User: A phenylalanine sits among the hydrophobic helix residues of a site on my target, large ribosomal subunit protein uL10 from Mycoplasma capricolum subsp. capricolum. What does a nanobody need to bind there?

Target: MSNSRPAHARKAEIVAEIVSKIKSAQGVAIAEYKHLTVAKMTELRVQALKQNIDIKVYKDSLVRRAVEELGLVDLIPFLTQQNVFIFSNEDSISAAKLVANFAKKNEALKLKAGIYEGKVVDTAGINEVASLPSKEELYSMFASSLLYPLRKVMAAINAVAETRN

Starting nanobody: QWQLVESGGGLVQAGGSLRLSCTASGFSISLYVMGWYRQTAGNEREWVALIAPNGFKIYADSVKGRFTISRDNAKNTVYLQMNSLKPEDTAVYYCTAAKVTSSAPILEEYWGQGTPVTVSS

The two are predicted to dock like this:
């Protein structure tokens, strides 16, 4: 069996693309999509586009080569089954948040792992990243904390009142 | 056991500069919102600045343009560079670390013991 020169060149180009995307991304999420319908995958891609989030399906073997080149070998155990790769360039959390939010309504999409601050994070870690507040949520929480000492005291008082009875 | 230790406070003339540091031990700051609050005698703690895990920064209007918050996750340290100091900046400055989620604003919260800053006129 011979591999044509175009096929080998194409795989090398894809590996180089993956390396480049990981290097330039502030956050990367990895999700299994095995039983996700084409219609639902299209919906996910539309949501990603609206948020300027890059989403790609890559063969695990090519991603394995890319992460080996980058020294991110702890990601390799997660490169099983059919995976979709989500890259956010504008912040470190939106890729994980997009996947986690979509997965709430679509059990076939399973958030597995990711890259956060240049380090591999496992399933628990990437779910923690997904739970972090967006910029807008943080602004909202922060506006509340202009009354933070008073608000904290009032919340504690209310919590005690609610335990009555 | 976990702790936050502030340093870099002291006495400085108005118009001067100070750099506060806060080093965490017992936990990694990488997933925490780090921040600085300050408190003058007889008043409630006032927010000064915060920096999110993704590097997003927010400042109180009273310090915007004069103070800069930064973080070095490798050193487990957050900094507050304070320039063009005014007498009204005199306070005890507290470092904070808060684990914050979209659904629950504060799950874990840690405070340092504070470092005093005095700005003389």
């Amino acid at each position: 069996m011979s591999n044509s020169r175009p096929a080998h060149a194409r795989k090398a180009e894809i590996v180089a693309e993956i390396v480049s995307k990981i290097k330039s991304a502030q956050g990367v999420a990895i999700a299994e999509y095995k039983h996700l319908t084409v219609a639902k995958m299209t919906e996910l891609r539309v949501q990603a586009l609206k948020q300027n989030i890059d989403i790609k399906v890559y063969k695990d073997s090519l991603v394995r080569r890319a992460v080996e080149e980058l020294g991110l070998v702890d990601l390799i155990p997660f490169l099983t089954q059919q995976n979709v790769f989500i890259f956010s360039n504008e912040d470190s959390i939106s890729a994980a948040k997009l996947v986690a939010n979509f997965a709430k309504k679509n059990e076939a999409l399973k958030l597995k792992a990711g890259i956060y601050e240049g380090k591999v994070v496992d399933t628990a870690g990437i779910n923690e990243v997904a739970s972090l507040p967006s910029k807008e949520e943080l602004y909202s929480m922060f506006a509340s904390s202009l009354l933070y000492p008073l608000r904290k005291v009032m919340a504690a008082i209310n919590a005690v009142a609610e335990t009555r009875n | 056991q976990w702790q936050l230790v502030e340093s870099g406070g002291g006495l400085v003339q108005a118009g001067g500069s100070l750099r506060l540091s806060c080093t965490a031990s017992g936990f990694s700051i990488s997933l925490y919102v780090m921040g600085w609050y300050r408190q003058t005698a007889g008043n409630e703690r006032e927010w000064v600045a915060l920096i999110a895990p993704n590097g997003f920064k927010i400042y109180a209007d009273s310090v915007k343009g004069r103070f800069t918050i930064s973080r070095d996750n490798a050193k487990n340290t957050v900094y507050l560079q304070m320039n063009s100091l005014k007498p009204e900046d005199t306070a005890v400055y507290y470092c904070t670390a808060a684990k914050v989620t979209s659904s629950a604003p504060i799950l874990e919260e840690y405070w340092g013991q504070g470092t005093p800053v005095t700005v003389s006129s």

Model: Every structure here is predicted, and every verdict on binding is computed from those models rather than measured. Numbering runs sequentially along each chain, not by an antibody scheme. Each trial is compared with the parent sequence, the best design so far.

User: Binder L31, in CDR1, rests against target Y116, E128 and L132. Does L31->F give the target a stronger partner?

Model: No, an equivalent one is predicted, so L31 stays. The pose shifts and F31 adds target V129, but leucine apparently covers this patch well enough.

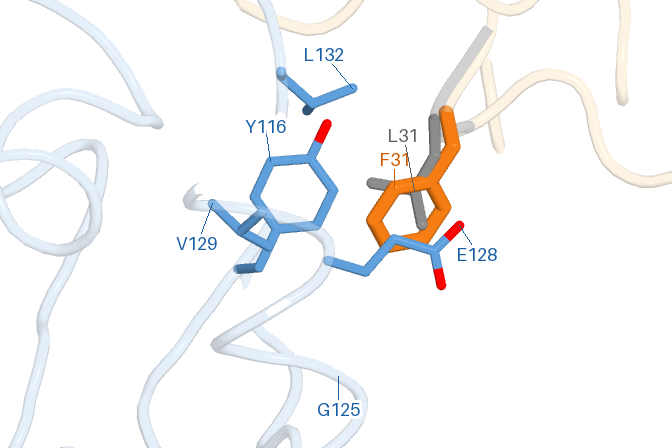
L31->F beside target Y116, E128, V129 and L132, with the old side chain gray, the new one orange and target residues blue. In every panel, a dashed line is a polar contact in that particular model; the text goes by what most predictions agree on, which may be fewer bonds.

User: Binder S30 hydrogen-bonds through its backbone to target Y116, L50 grazes target F142, and V100 meets target P133 and M141. If we make S30->K, L50->M and V100->S, do we lose affinity?

Model: Yes, predicted affinity falls. No reliable binding arrangement emerges, and the blame cannot be assigned to one substitution.

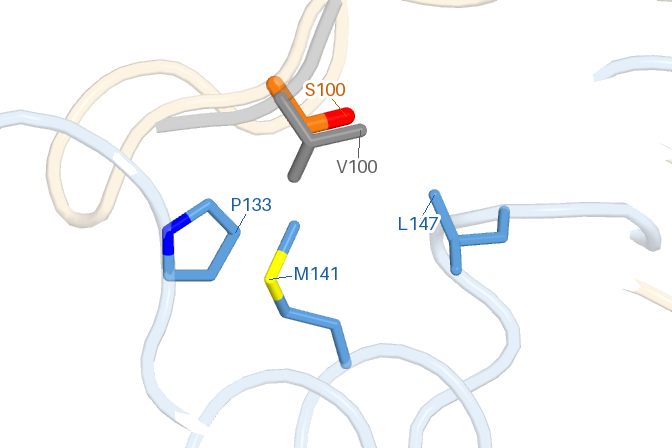
V100->S beside target P133, M141 and L147.

User: Binder I106, in CDR3, has no consistent contact. What happens to binding with I106->F?

Model: It probably goes down, though the prediction is uncertain. F106 reaches target L147, L150 and R151, but binder S102 loses a hydrogen bond to the target's L132 backbone, which may outweigh that gain.

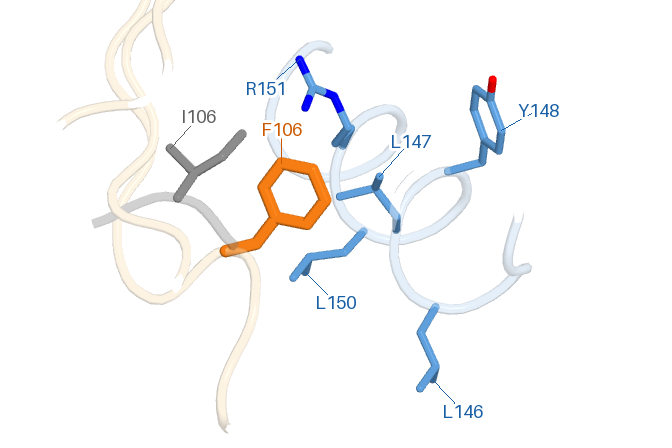
I106->F beside target L147, L150 and R151.

User: Binder P53, in CDR2, lies against target L132. Could P53->N give a tighter hold?

Model: No, a looser hold is expected. The complex cannot be placed with confidence; a polar amide may be a poor partner for that leucine.

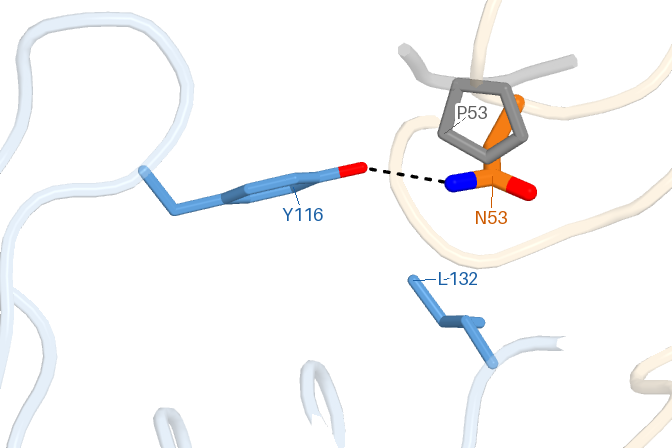
P53->N beside target Y116 and L132.

User: Binder K99, in CDR3, forms a salt bridge with target E128. I'm worried K99->R might wreck binding. Should I be?

Model: Yes, binding is predicted to worsen. The bridge survives, but binder S102 loses hydrogen bonds to target L132 and E137, suggesting that the bulkier arginine disturbs the loop.

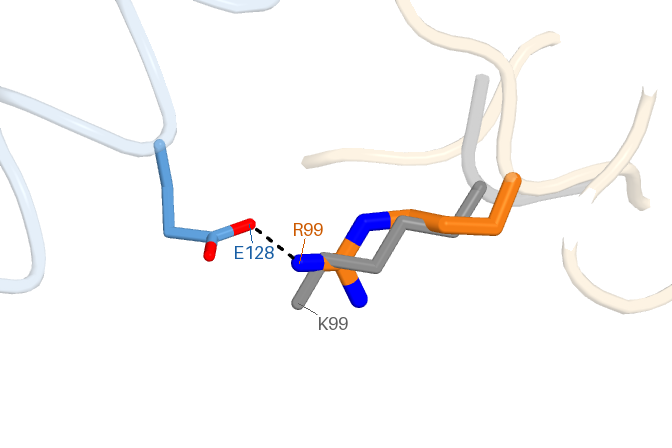
K99->R beside target E128.

User: Binder L50, in CDR2, only brushes target F142. Suppose L50->D were introduced. What would happen to binding?

Model: It is predicted to weaken, with no dependable pose. Burying a carboxylate beside an aromatic ring is probably costly.

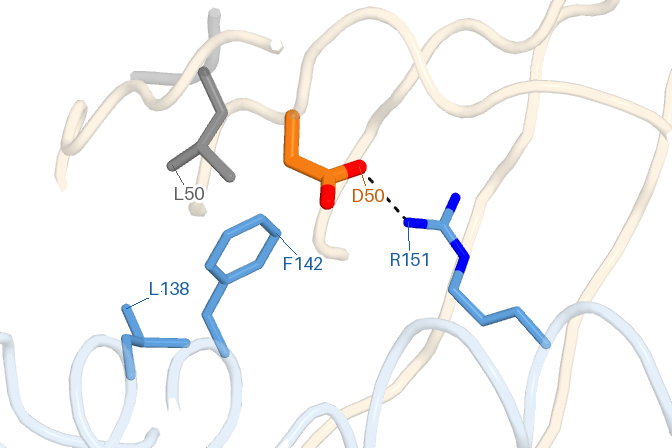
L50->D beside target L138, F142 and R151.

User: Binder L31 touches target Y116, E128 and L132, P53 shares that leucine, and A98 has no regular partner. Do L31->F, P53->F and A98->L together make a stronger binder?

Model: Yes, a stronger one is predicted, and it becomes the parent sequence. In a shifted pose, F31 meets target Y116, E128 and V129, F53 spans target L132, P133 and L138, and L98 skims target L147. Broader hydrophobic coverage plausibly helps. L31->F alone changed little, but the individual contributions here remain unresolved.

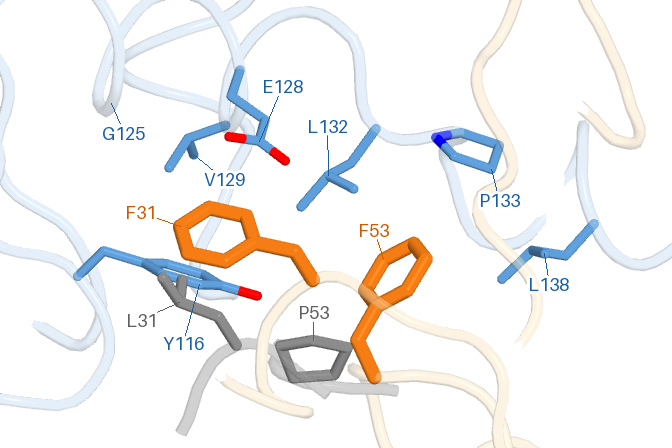
L31->F and P53->F beside target Y116, V129, L132, P133 and L138.

User: Binder I58, in CDR2, now leans on target F142. If we make I58->R, do we lose affinity?

Model: No, we gain predicted affinity, and R58 is carried forward. It contacts both Y139 and F142 on the target, while binder F56 picks up target L138. Arginine's length and flat, charged tip likely suit the two rings.

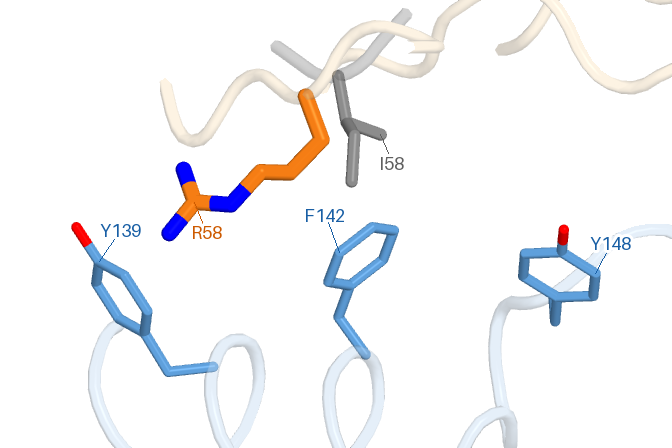
I58->R beside target Y139, F142 and Y148.

User: In CDR3, binder V100, T101 and E109 touch target P133, S131 and L150, respectively. What happens to binding with V100->M, T101->Q and E109->W?

Model: It goes down in the prediction. M100 meets target M141 and F142, Q101 hydrogen-bonds to target S131, and W109 covers target L150, V153, M154 and I157. However, the pose shifts and binder W47, F56 and R58 each lose a contact, perhaps costing more than the additions repay.

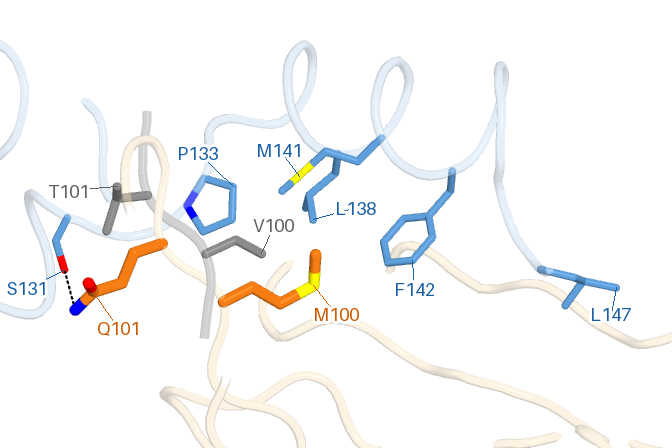
V100->M and T101->Q beside target S131, P133, M141 and F142.

User: Binder T101 sits against target S131. Could T101->N tighten the hold?

Model: No, the modelled hold stays similar, so T101 remains. Asparagine keeps the contact, suggesting that either small polar residue serves.

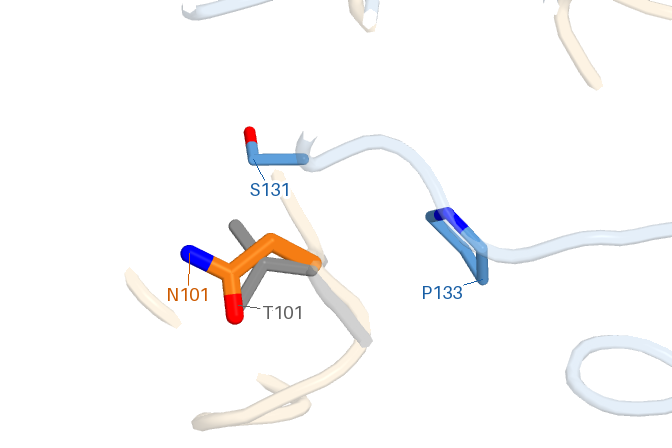
T101->N beside target S131 and P133.

User: Binder R58 lies across target Y139 and F142. Should I worry that R58->V might wreck binding?

Model: Yes, binding is predicted to worsen. Valine retains only target F142, and the pose shifts. It seems too short to span both rings.

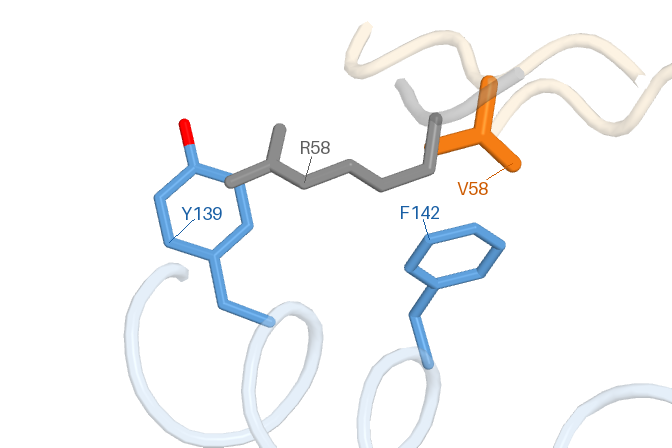
R58->V beside target Y139 and F142.

User: Binder F31 now covers target Y116, E128, V129 and L132. Suppose we introduce F31->K. What would binding do?

Model: Little change is predicted, and F31 stays. Lysine gives up target V129 but forms a salt bridge with target E128, possibly an even trade.

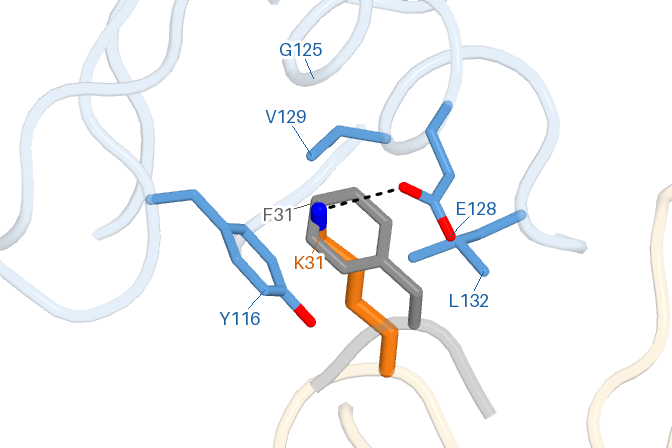
F31->K beside target Y116, E128, V129 and L132.

User: Returning to binder R58, on target Y139 and F142, could you check whether R58->G makes a stronger partner?

Model: No, probably a weaker one, going by the prediction. The pose moves and glycine hardly reaches target F142, again suggesting that a long side chain matters here.

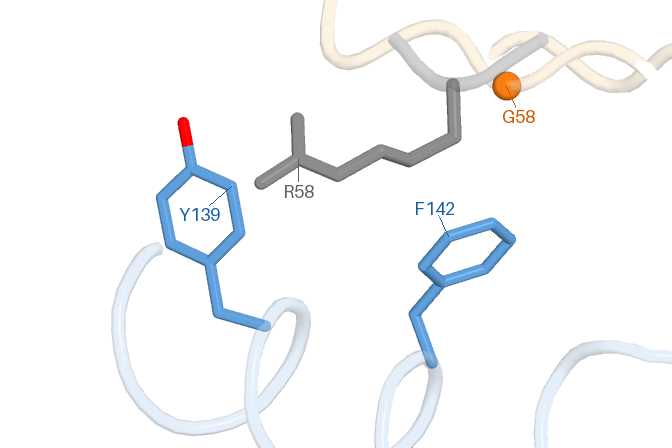
R58->G beside target Y139 and F142.

User: Binder N54 grazes target P133, S134, K135 and L138, and T101 touches target S131. Binder S102 hydrogen-bonds to target K97 and E137 and the backbones of S131 and L132. Do N54->F, T101->I and S102->I cost affinity?

Model: Yes, predicted affinity probably falls. In a shifted pose, F54 gains packing that includes target D91, S92 and I93, I101 brushes target M141, and I102 meets target P133 and E137. Losing the serine's hydrogen bonds is a plausible cause, though this trial does not isolate it.

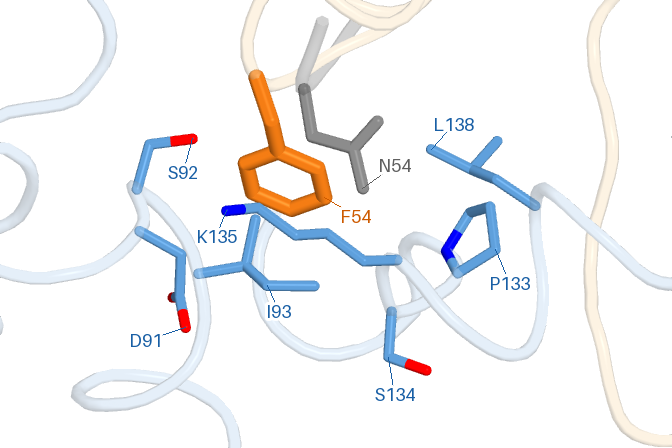
N54->F beside target D91, S92, I93, S134, K135 and L138.

User: Binder R58 contacts target Y139 and F142, T101 meets target S131, and P105 skims target L146. What happens to binding with R58->N, T101->N and P105->G?

Model: It is expected to go down. The pose changes, N58 has no lasting contact, and N101 and G105 touch the target only lightly. Given the other variants at position 58, losing arginine is a likely contributor, though glycine may also loosen CDR3.

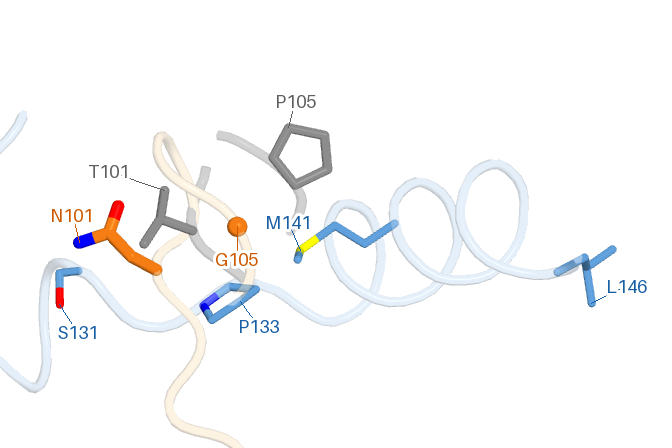
T101->N and P105->G beside target S131, P133, M141 and L146.

User: Binder S102 has those hydrogen bonds to target K97, S131, L132 and E137. Could S102->K give a tighter hold?

Model: No, the computed hold is looser. Lysine makes a salt bridge with target E137, but this apparently cannot replace the network that a small serine fits into.

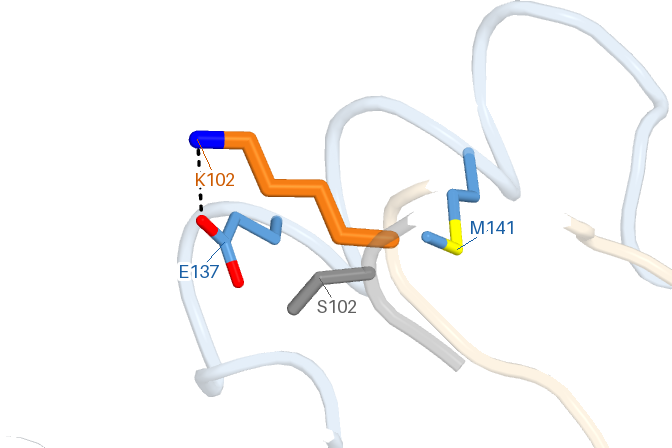
S102->K beside target E137 and M141, with the old binder laid onto the new pose.

User: Binder N54, in CDR2, is in only faint contact with target P133, S134, K135 and L138. I'm worried N54->D might wreck binding. Should I be?

Model: No, it is predicted to enhance binding, and D54 joins the parent sequence. It nestles against target D91 and S92, hydrogen-bonding to that serine's side chain and backbone. Those bonds seem to outweigh repulsion from the nearby target D91.

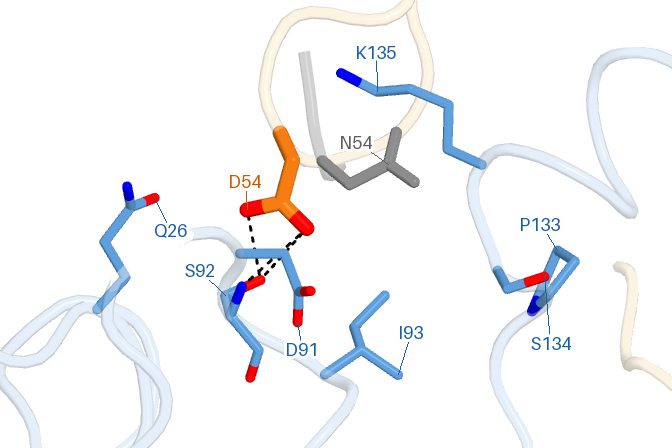
N54->D beside target D91, S92, P133, S134 and K135.

User: Binder F31 still covers target Y116, E128, V129 and L132. Suppose F31->I were introduced. What would happen?

Model: Predicted binding hardly changes, so F31 is retained. Isoleucine keeps only target L132, suggesting that the other contacts here add little.

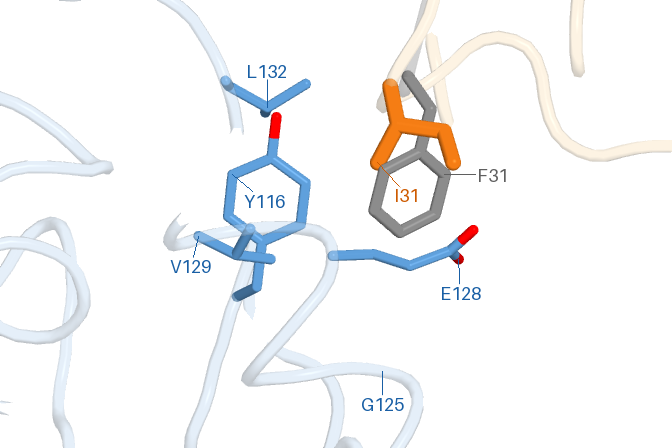
F31->I beside target Y116, E128, V129 and L132.

User: Binder D54 touches target D91 and hydrogen-bonds to target S92. Does D54->Y give the target a stronger partner than the parent sequence?

Model: No, a weaker one is predicted. Tyrosine lies against target I93, S134, K135 and L138 and bonds to the target's P133 backbone. That likely fails to compensate for the lost bonds to target S92.

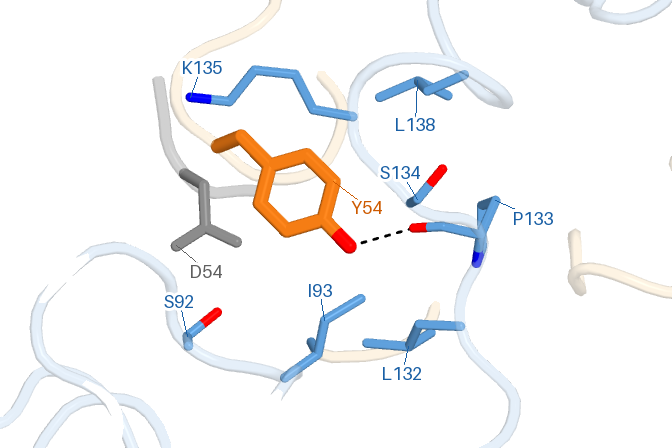
D54->Y beside target S92, I93, P133, S134, K135 and L138.

User: Which design is best overall?

Model: The one carrying L31->F, P53->F, N54->D, I58->R and A98->L. It is predicted to bind far better than the start, with a confidently modelled interface.

Its sequence is: QWQLVESGGGLVQAGGSLRLSCTASGFSISFYVMGWYRQTAGNEREWVALIAFDGFKRYADSVKGRFTISRDNAKNTVYLQMNSLKPEDTAVYYCTALKVTSSAPILEEYWGQGTPVTVSS

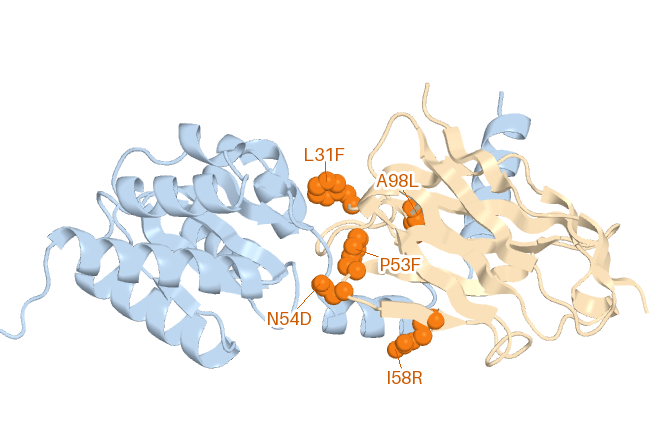
The whole final complex, with the target pale blue, the binder pale orange and side chains that differ from the start as orange spheres.

User: What does this target want from a binder?

Model: The predictions favor a hydrophobic binder face supported by well-placed polar groups. Binder W47, L50, A52, F53, F56 and V100 together cover a surface that includes target L132, P133, L138, Y139, M141, F142 and L147. Binder position 58 does best with a long arginine across target Y139 and F142, and position 54 with a short aspartate bonding to target S92. In CDR3, the models prefer lysine at 99, paired with target E128, and a small serine at 102 for its hydrogen-bond network. Binder position 31 tolerates leucine, phenylalanine, lysine or isoleucine, and 101 takes threonine or asparagine.

The predictions argue against shortening binder residue 58, enlarging 99 or 102, or placing aspartate at 50, asparagine at 53 or tyrosine at 54. Extra contacts from a bulky side chain often fail to improve predicted binding when existing hydrogen bonds are lost in exchange.